The target is NAD(P)H-quinone oxidoreductase subunit J, chloroplastic, from Chaetosphaeridium globosum.

Target sequence: MLDLFNKTSQVQGRISAWLASNNLPHRPLGFDYQGVETLQIKPEDWPSIAVALYVNGFNYLRCQCGYDVYPGGPLASVYYLTKVDDNVDQPEEVCIKIFVPRENPKIPSIFWVWKTADYQERETYDMLGIVYESHPNLKRILMPESWLGWPLRKDYITPDFYELQDAY

Starting minibinder: GRRRKFKAIVTVKEVDSEDGKYKMYEVHIILKDDDRTKEFLPPEMSKSFFKSLLRGRRALLGVDMDEESKKLVERVLNE

This is the structural model for those sequences.
Amino acid sequence: MLDLFNKTSQVQGRISAWLASNNLPHRPLGFDYQGVETLQIKPEDWPSIAVALYVNGFNYLRCQCGYDVYPGGPLASVYYLTKVDDNVDQPEEVCIKIFVPRENPKIPSIFWVWKTADYQERETYDMLGIVYESHPNLKRILMPESWLGWPLRKDYITPDFYELQDAY
Amino acid sequence: GRRRKFKAIVTVKEVDSEDGKYKMYEVHIILKDDDRTKEFLPPEMSKSFFKSLLRGRRALLGVDMDEESKKLVERVLNE
């Protein structure tokens, strides 16, 4: 998988250090503007790291989404995980990014770890074509089942609706 | 902050795929702490997905498996 952040070493945060101490492969990507530690994880490492993060207290998937990095480039699946504790006002959060090739974009589903991922993985599949392996019902949810293409890809070309309308 | 510690009980079974052409793996993960039990019942998984899951199993404290599951895991990791 291409690593679009490969030009500089990134600051290792507490979550990266914990993963490293458990020999769980990842690449630190630094912190976002809000101070959220961000990590790159390869698809083949995701199932085990997802369980490890859950065990470490990241019990809440706040958001799963995706994006197209650039036309002809990789696609990304993004997860925001939060430690929700009854007595914590500002819970710890981590952002996971998984990059996959545009041509064969497959990522293990983590629906079985965080059930709230059900529709979010379906939405990302519908919009970008990322296949979430072992998802129990991975089919389009926003576009019609017969829809051609992946609308949120940067190289997406809208079907010619005027030609279709003229045919009828 | 402090990480919560869990004991994990894992059982694994090898089953045939629907078409019988290859093996799939059923994994049952039970996490226990002092106050609660959490179960993970993943879908049946391919060998490669199963091996991927095993790479991180060390991060679970107190992993316990019956002898059949241990033997299966060792065999699959050596293939």
């Amino acid at each position: 998988m291409l690593d679009l952040f490969n030009k500089t070493s990134q600051v290792q945060g507490r979550i990266s250090a914990w993963l490293a101490s458990n020999n769980l492969p990842h690449r630190p990507l630094g912190f976002d503007y809000q101070g959220v530690e961000t990590l790159q994880i390869k698809p083949e490492d995701w199932p085990s790291i997802a369980v490890a993060l859950y065990v470490n207290g990241f019990n809440y998937l706040r958001c799963q989404c995706g994006y197209d990095v650039y036309p002809g480039g990789p696609l990304a699946s993004v997860y925001y995980l939060t430690k929700v504790d009854d007595n914590v006002d500002q819970p710890e959060e981590v952002c996971i990014k998984i990059f996959v090739p545009r041509e064969n974009p497959k990522i293990p589903s983590i629906f079985w770890v965080w059930k709230t991922a059900d529709y979010q993985e379906r939405e990302t599949y519908d919009m970008l074509g990322i296949v979430y392996e072992s998802h129990p019902n991975l089919k389009r949810i926003l576009m019609p089942e017969s829809w051609l293409g992946w609308p949120l890809r940067k190289d997406y070309i809208t079907p010619d609706f005027y030609e279709l309308q003229d045919a009828y | 902050g402090r990480r919560r510690k869990f004991k994990a009980i894992v059982t694994v079974k090898e089953v045939d795929s629907e078409d019988g052409k290859y093996k799939m793996y059923e994994v049952h993960i039970i996490l226990k702490d002092d106050d609660r039990t959490k179960e993970f019942l993943p879908p049946e998984m391919s060998k490669s997905f199963f091996k991927s899951l095993l790479r991180g199993r060390r991060a679970l404290l107190g992993v316990d498996m019956d002898e059949e599951s241990k033997k299966l895991v060792e065999r699959v990791l050596n293939e």

Every structure here is predicted, and every effect comes from comparing computed interfaces rather than from measurement.

## Variant 1: position 43

The predicted affinity with p.Pro43His trails that of the starting design, which remains the baseline. Binder Pro43, on a strand, rests against target Trp112 and Ser134. Histidine keeps both and adds target Phe111, but binder Pro42 leaves Trp112 and binder Ser52 loses its backbone hydrogen bond to target Ser48. The larger ring may fit only at its neighbours' expense.

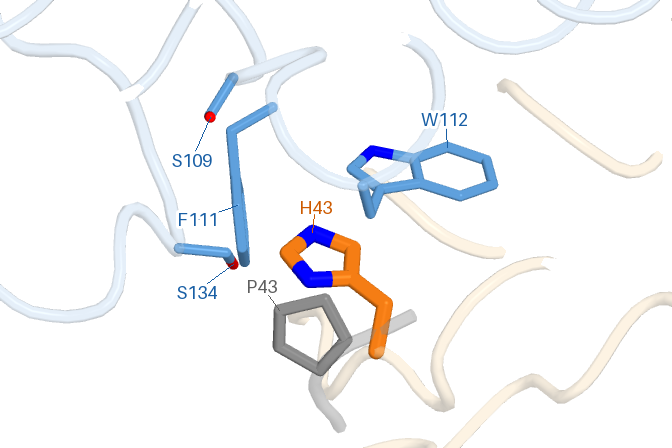
The p.Pro43His site, with the old side chain gray, the new one orange and target Ser109, Phe111, Trp112 and Ser134 blue. Each close-up shows one of several predicted models, with close polar atoms joined by dashes; the text counts only contacts that most of the models share.

## Variant 2: positions 38 and 52

The p.Lys38Leu + p.Ser52Asn variant is expected to bind less tightly than the baseline. Binder Lys38 lies against target Tyr54, while Ser52, on the binder's helix, hydrogen-bonds to the target's Glu44 backbone and to its Ser48. The variant cannot be placed reliably, so its contacts are unknown, and neither change can be blamed alone.

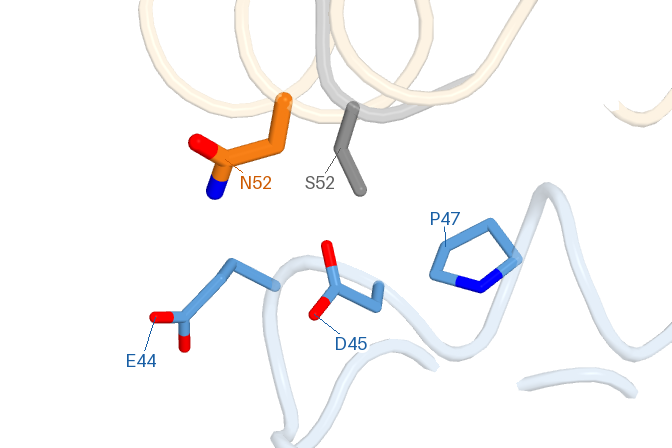
The p.Ser52Asn site with target Glu44, Asp45 and Pro47.

## Variant 3: position 49

In the prediction, p.Phe49Tyr makes a tighter binder and becomes the baseline. The helix's phenylalanine touches target Pro47 and Pro108. Tyrosine keeps Pro108, trades Pro47 for target Glu44 and hydrogen-bonds to target Glu133. The site seems to suit a ring tipped with a donor for that carboxylate. Elsewhere, binder Pro43 reaches target Phe111, and binder Arg58 bonds to the backbone of target Asn23.

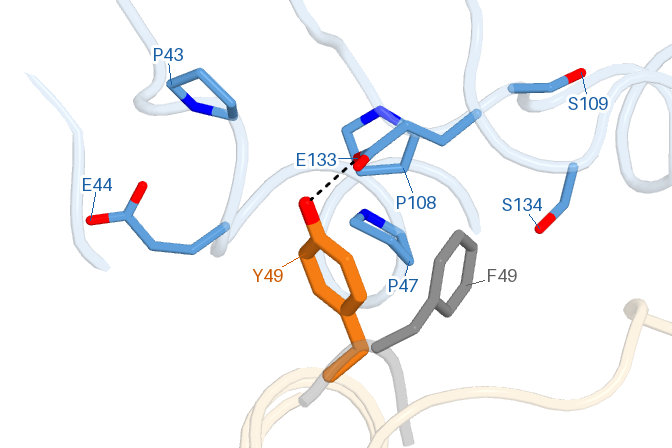
The p.Phe49Tyr site among target residues including Glu44, Pro47, Pro108 and Glu133.

## Variant 4: position 42

Consider p.Pro42Ser, which greatly worsens predicted binding and is dropped. This loop position still touches target Trp112, but the binder shifts. Its Tyr49 exchanges target Glu133 for the target's Ser109 backbone, and its Arg58 and Ala59 leave target Asn23 and Trp18. Proline probably matters more for restraining the loop than for its own contact.

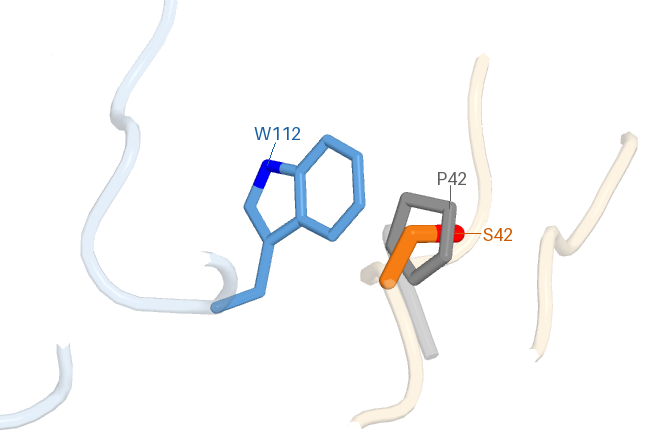
The p.Pro42Ser site beside target Trp112.

## Variant 5: position 58

The p.Arg58Leu change hurts modelled binding, so arginine stays. Leucine's side chain cannot hydrogen-bond to target Asn23 and finds no lasting partner. The binder moves, losing its Arg55 salt bridge to target Asp45, its Tyr49 bond to target Glu133 and its Leu31 contact with target Tyr54. This helix position appears to prefer a polar side chain.

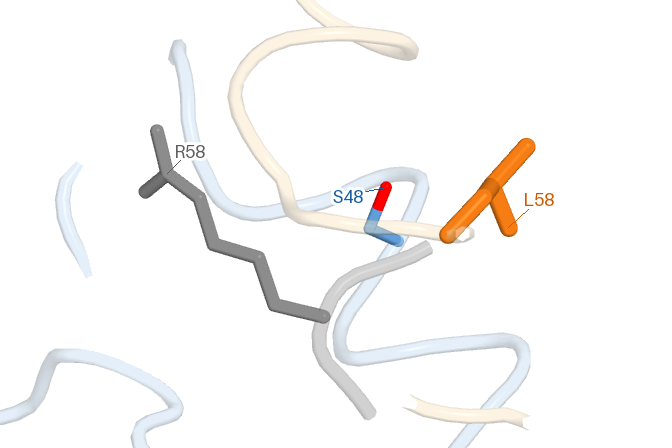
The p.Arg58Leu site with target Ser48, the old binder superposed on the new pose.

## Variant 6: positions 31 and 38

For p.Leu31Arg + p.Lys38Arg, the interface is predicted to bind far worse, and the baseline stands. Both original strand residues contact target Tyr54, and the leucine also covers target Val55. The arginines only graze this patch, and the binder shifts, its Phe40 leaving target Val51. Putting a charge on a hydrophobic surface is a plausible cause, though the two changes are not separated.

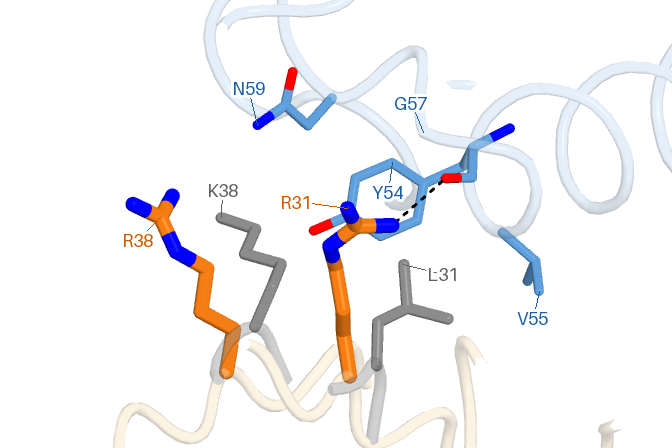
The p.Leu31Arg + p.Lys38Arg sites with target Tyr54, Val55, Gly57 and Asn59, the old binder superposed on the new pose.

## Variant 7: position 40

Computed affinity with p.Phe40Tyr falls far below the baseline's, so phenylalanine is retained. From its loop, binder Phe40 nestles among target Val51, Tyr54, Trp112 and Val113. Tyrosine yields no trustworthy pose. Presumably this largely nonpolar pocket lacks either the room or a partner for a hydroxyl.

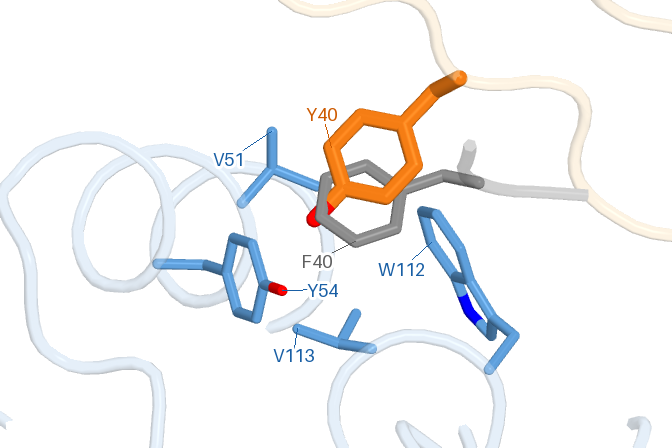
The p.Phe40Tyr site with target Val51, Tyr54, Trp112 and Val113.

## Variant 8: position 41

Taken alone, p.Leu41Ala is expected to weaken binding, and it is set aside. The leucine only brushes target Trp112 and alanine makes no consistent contact, so direct packing explains little. The effect may travel through the loop: binder Phe40 loses target Val51, binder Arg58 loses its hydrogen bond, and binder Tyr49 swaps target Glu133 for bonds to target Ser109 and Trp112.

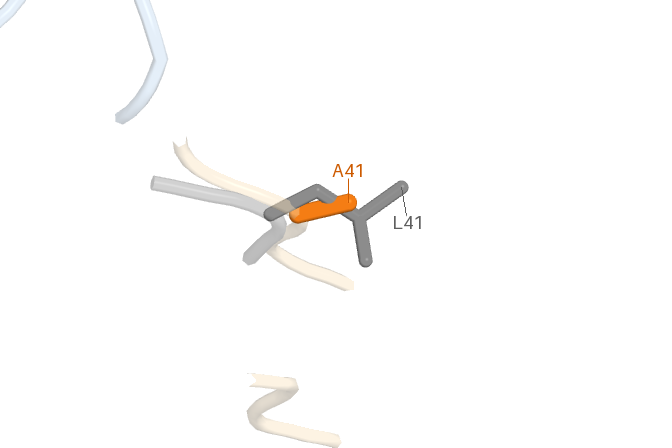
The p.Leu41Ala site, with no target residue near enough to draw.

## Variant 9: positions 6 and 55

As modelled, p.Phe6Asn + p.Arg55Met makes a looser binder and is not kept. Binder Phe6 leans from a loop onto target Val55, which asparagine scarcely reaches. Methionine gives up the helix's salt bridge to target Asp45 and merely skims target Asn23 and Leu24. Either the hydrophobic loss or the electrostatic one could be responsible, or both.

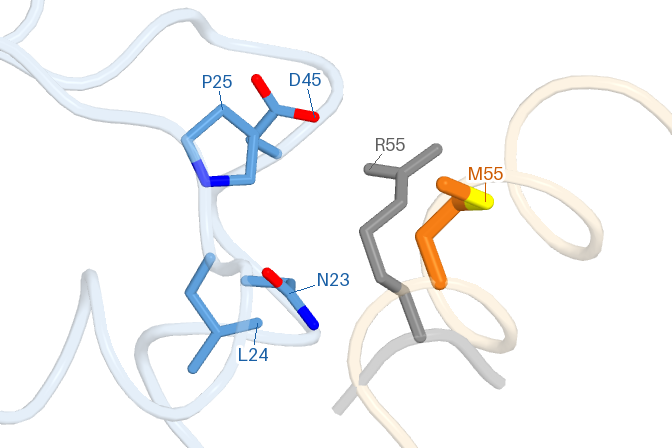
The p.Arg55Met site with target Asn23, Leu24, Pro25 and Asp45.

## Variant 10: position 31

Consider p.Leu31Met, which worsens predicted binding and leaves the baseline in place. Methionine keeps target Val55 but touches target Val51 instead of Tyr54. The binder resettles, breaking its links to target Glu133 and Asp45. Hydrophobicity alone seems insufficient here, and leucine's branched shape may help seat the strand.

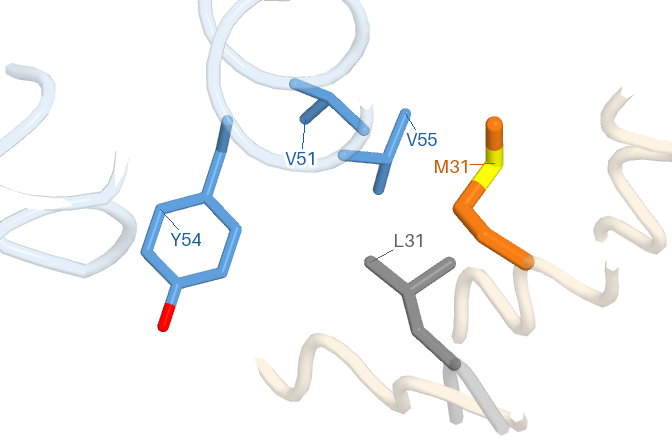
The p.Leu31Met site with target Val51, Tyr54 and Val55.

## Variant 11: position 56

The p.Gly56Ala change greatly helps computed binding and joins the baseline. Glycine, in the binder's helix, hardly reaches target Leu24 and Ser48, whereas alanine sits against target Ser48 and Val51. Binder Arg58 also picks up target Asn22. The methyl probably fills a small gap, and it may stabilize the helix too.

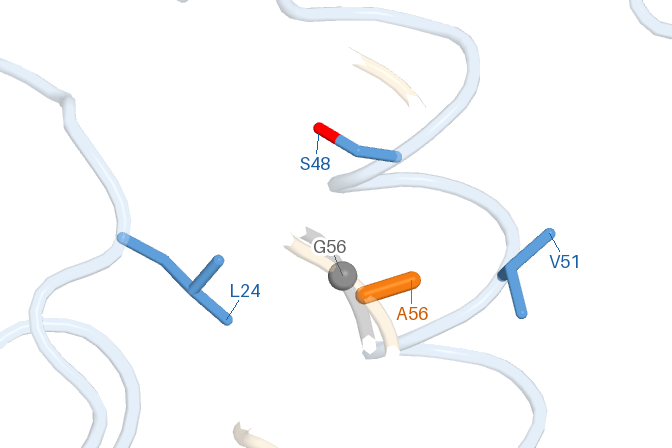
The p.Gly56Ala site with target Leu24, Ser48 and Val51.

## Variant 12: positions 43 and 59

For p.Pro43Val + p.Ala59Val, the interface is predicted to bind better, and both changes carry forward. On the helix, Val59 keeps alanine's contacts with target Trp18 and Ala52 and adds target Asn22 and Val55. Binder Val43 retains only target Trp112, which binder Pro42 leaves. Binder Leu41 now lies against target Phe111 and Trp112, forming a main-chain hydrogen bond with the latter's backbone. The gain could come from fuller helix packing, the rearranged loop or both.

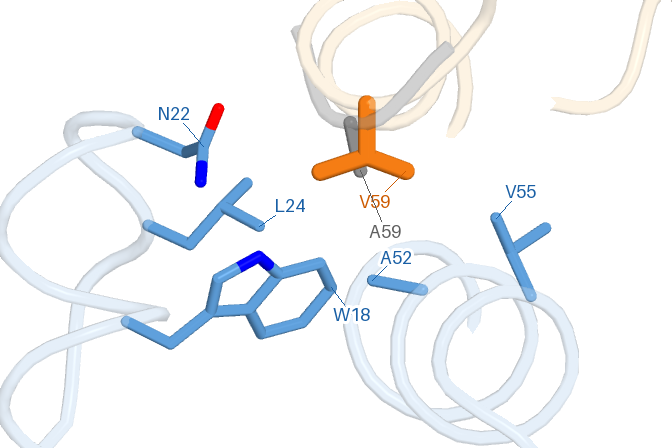
The p.Ala59Val site with target Trp18, Asn22, Leu24, Ala52 and Val55.

## Variant 13: position 4

Predicted affinity with p.Arg4Val roughly equals that of the baseline, which is unchanged. Both side chains only graze target Val55, so this loop position seems too peripheral for its charge to matter much.

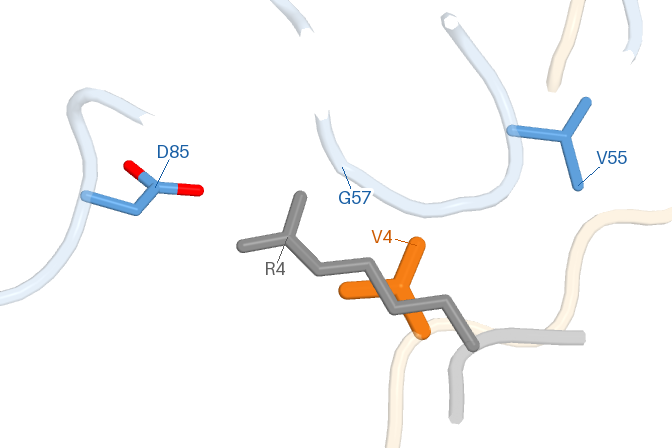
The p.Arg4Val site with target Val55, Gly57 and Asp85.

## Variant 14: positions 40 and 59

The p.Phe40Met + p.Val59Ile variant is expected to bind less tightly than the baseline and is discarded. Methionine keeps target Tyr54, Trp112 and Val113 but loses Val51, while isoleucine touches the same residues as valine. A flexible chain may fill the pocket less well than a ring, although crowding by isoleucine cannot be excluded.

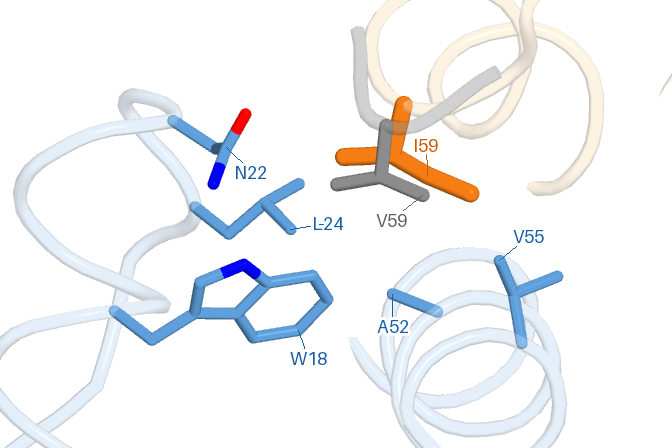
The p.Val59Ile site with target Trp18, Asn22, Leu24, Ala52 and Val55.

## Variant 15: position 40

On the present baseline, p.Phe40Tyr makes a far looser binder in the prediction and is again rejected. No dependable pose replaces the fit of binder Phe40 among target Val51, Tyr54, Trp112 and Val113. The gains made elsewhere apparently cannot offset a hydroxyl in this pocket.

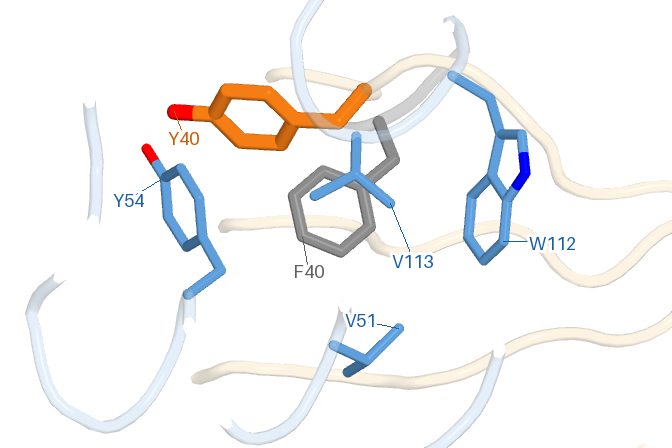
The p.Phe40Tyr variant superposed on the earlier design's pose, with target Val51, Tyr54, Trp112 and Val113.

## Variant 16: position 58

Consider p.Arg58Gln, which leaves modelled binding about the same, so arginine stays. Glutamine gives up the hydrogen bond to the backbone of target Asn23 and rests on target Asn22. Neither that bond nor the charge seems essential. Given leucine's result on an earlier baseline, a polar residue that stays in contact may be enough.

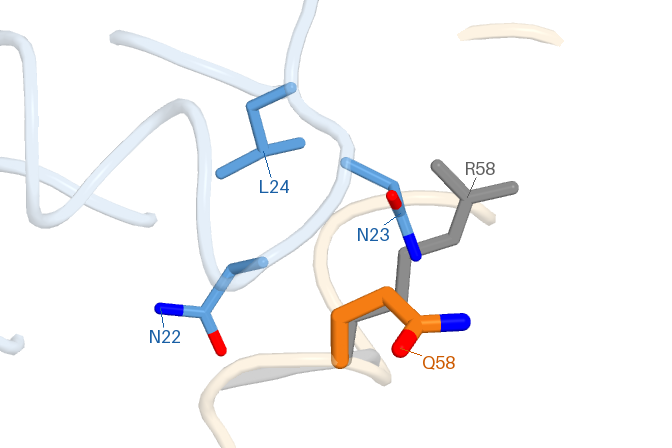
The p.Arg58Gln site with target Asn22, Asn23 and Leu24.

## Variant 17: position 41

The p.Leu41Val change is about neutral for predicted binding and is not adopted. Valine preserves the packing against target Phe111 and Trp112 and the backbone hydrogen bond to Trp112. Either branched side chain appears able to support this loop arrangement.

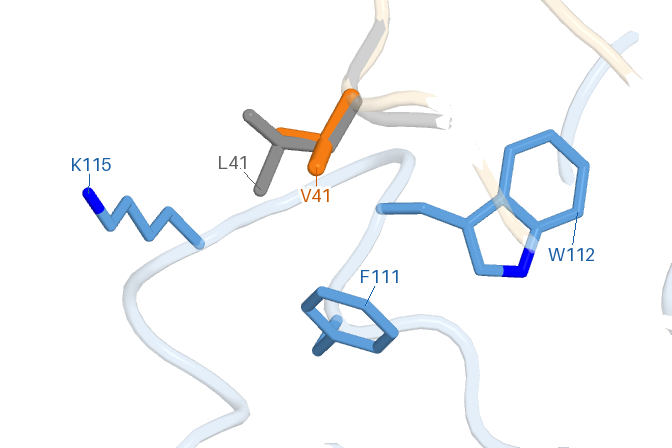
The p.Leu41Val site with target Phe111, Trp112 and Lys115.

## The resulting design

The best design carries p.Pro43Val + p.Phe49Tyr + p.Gly56Ala + p.Ala59Val. It is predicted to bind far better than the start, with a confidently modelled interface.

Final sequence: GRRRKFKAIVTVKEVDSEDGKYKMYEVHIILKDDDRTKEFLPVEMSKSYFKSLLRARRVLLGVDMDEESKKLVERVLNE

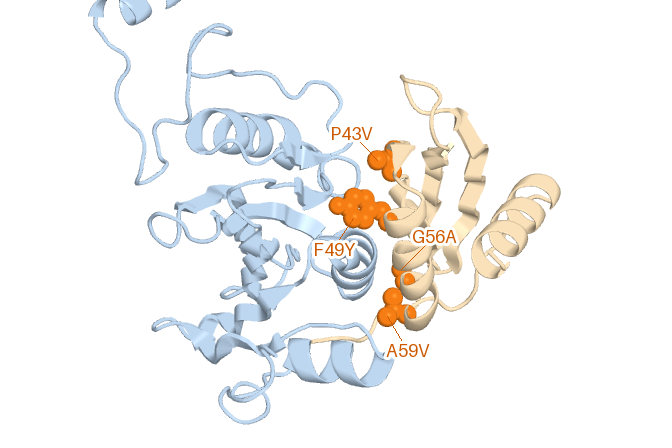
The final complex, with the target pale blue, the binder pale orange and side chains that differ from the start as orange spheres.

The predictions favor hydrophobic cover for target Val51, Tyr54, Val55 and Trp112. On the binder, that means phenylalanine at 40 and leucine at 31, flanked by Phe6 and Lys38, with leucine or valine at 41 and proline at 42. Along the binder's helix they favor tyrosine at 49 to reach target Glu133, alanine rather than glycine at 56, and arginine or glutamine at 58. Valine at 59 is favored together with valine at 43. Binder Ser52 and Arg55 supply polar links to target Glu44 and Asp45, though neither is tested alone.

The predictions argue most strongly against a hydroxyl on the binder's Phe40, serine at 42 and paired arginines at 31 and 38. They also disfavor methionine at 31, alanine at 41, histidine at 43 and leucine at 58. What they reward is modest additions that fill a gap or meet a polar partner while preserving the hydrophobic centre of the interface.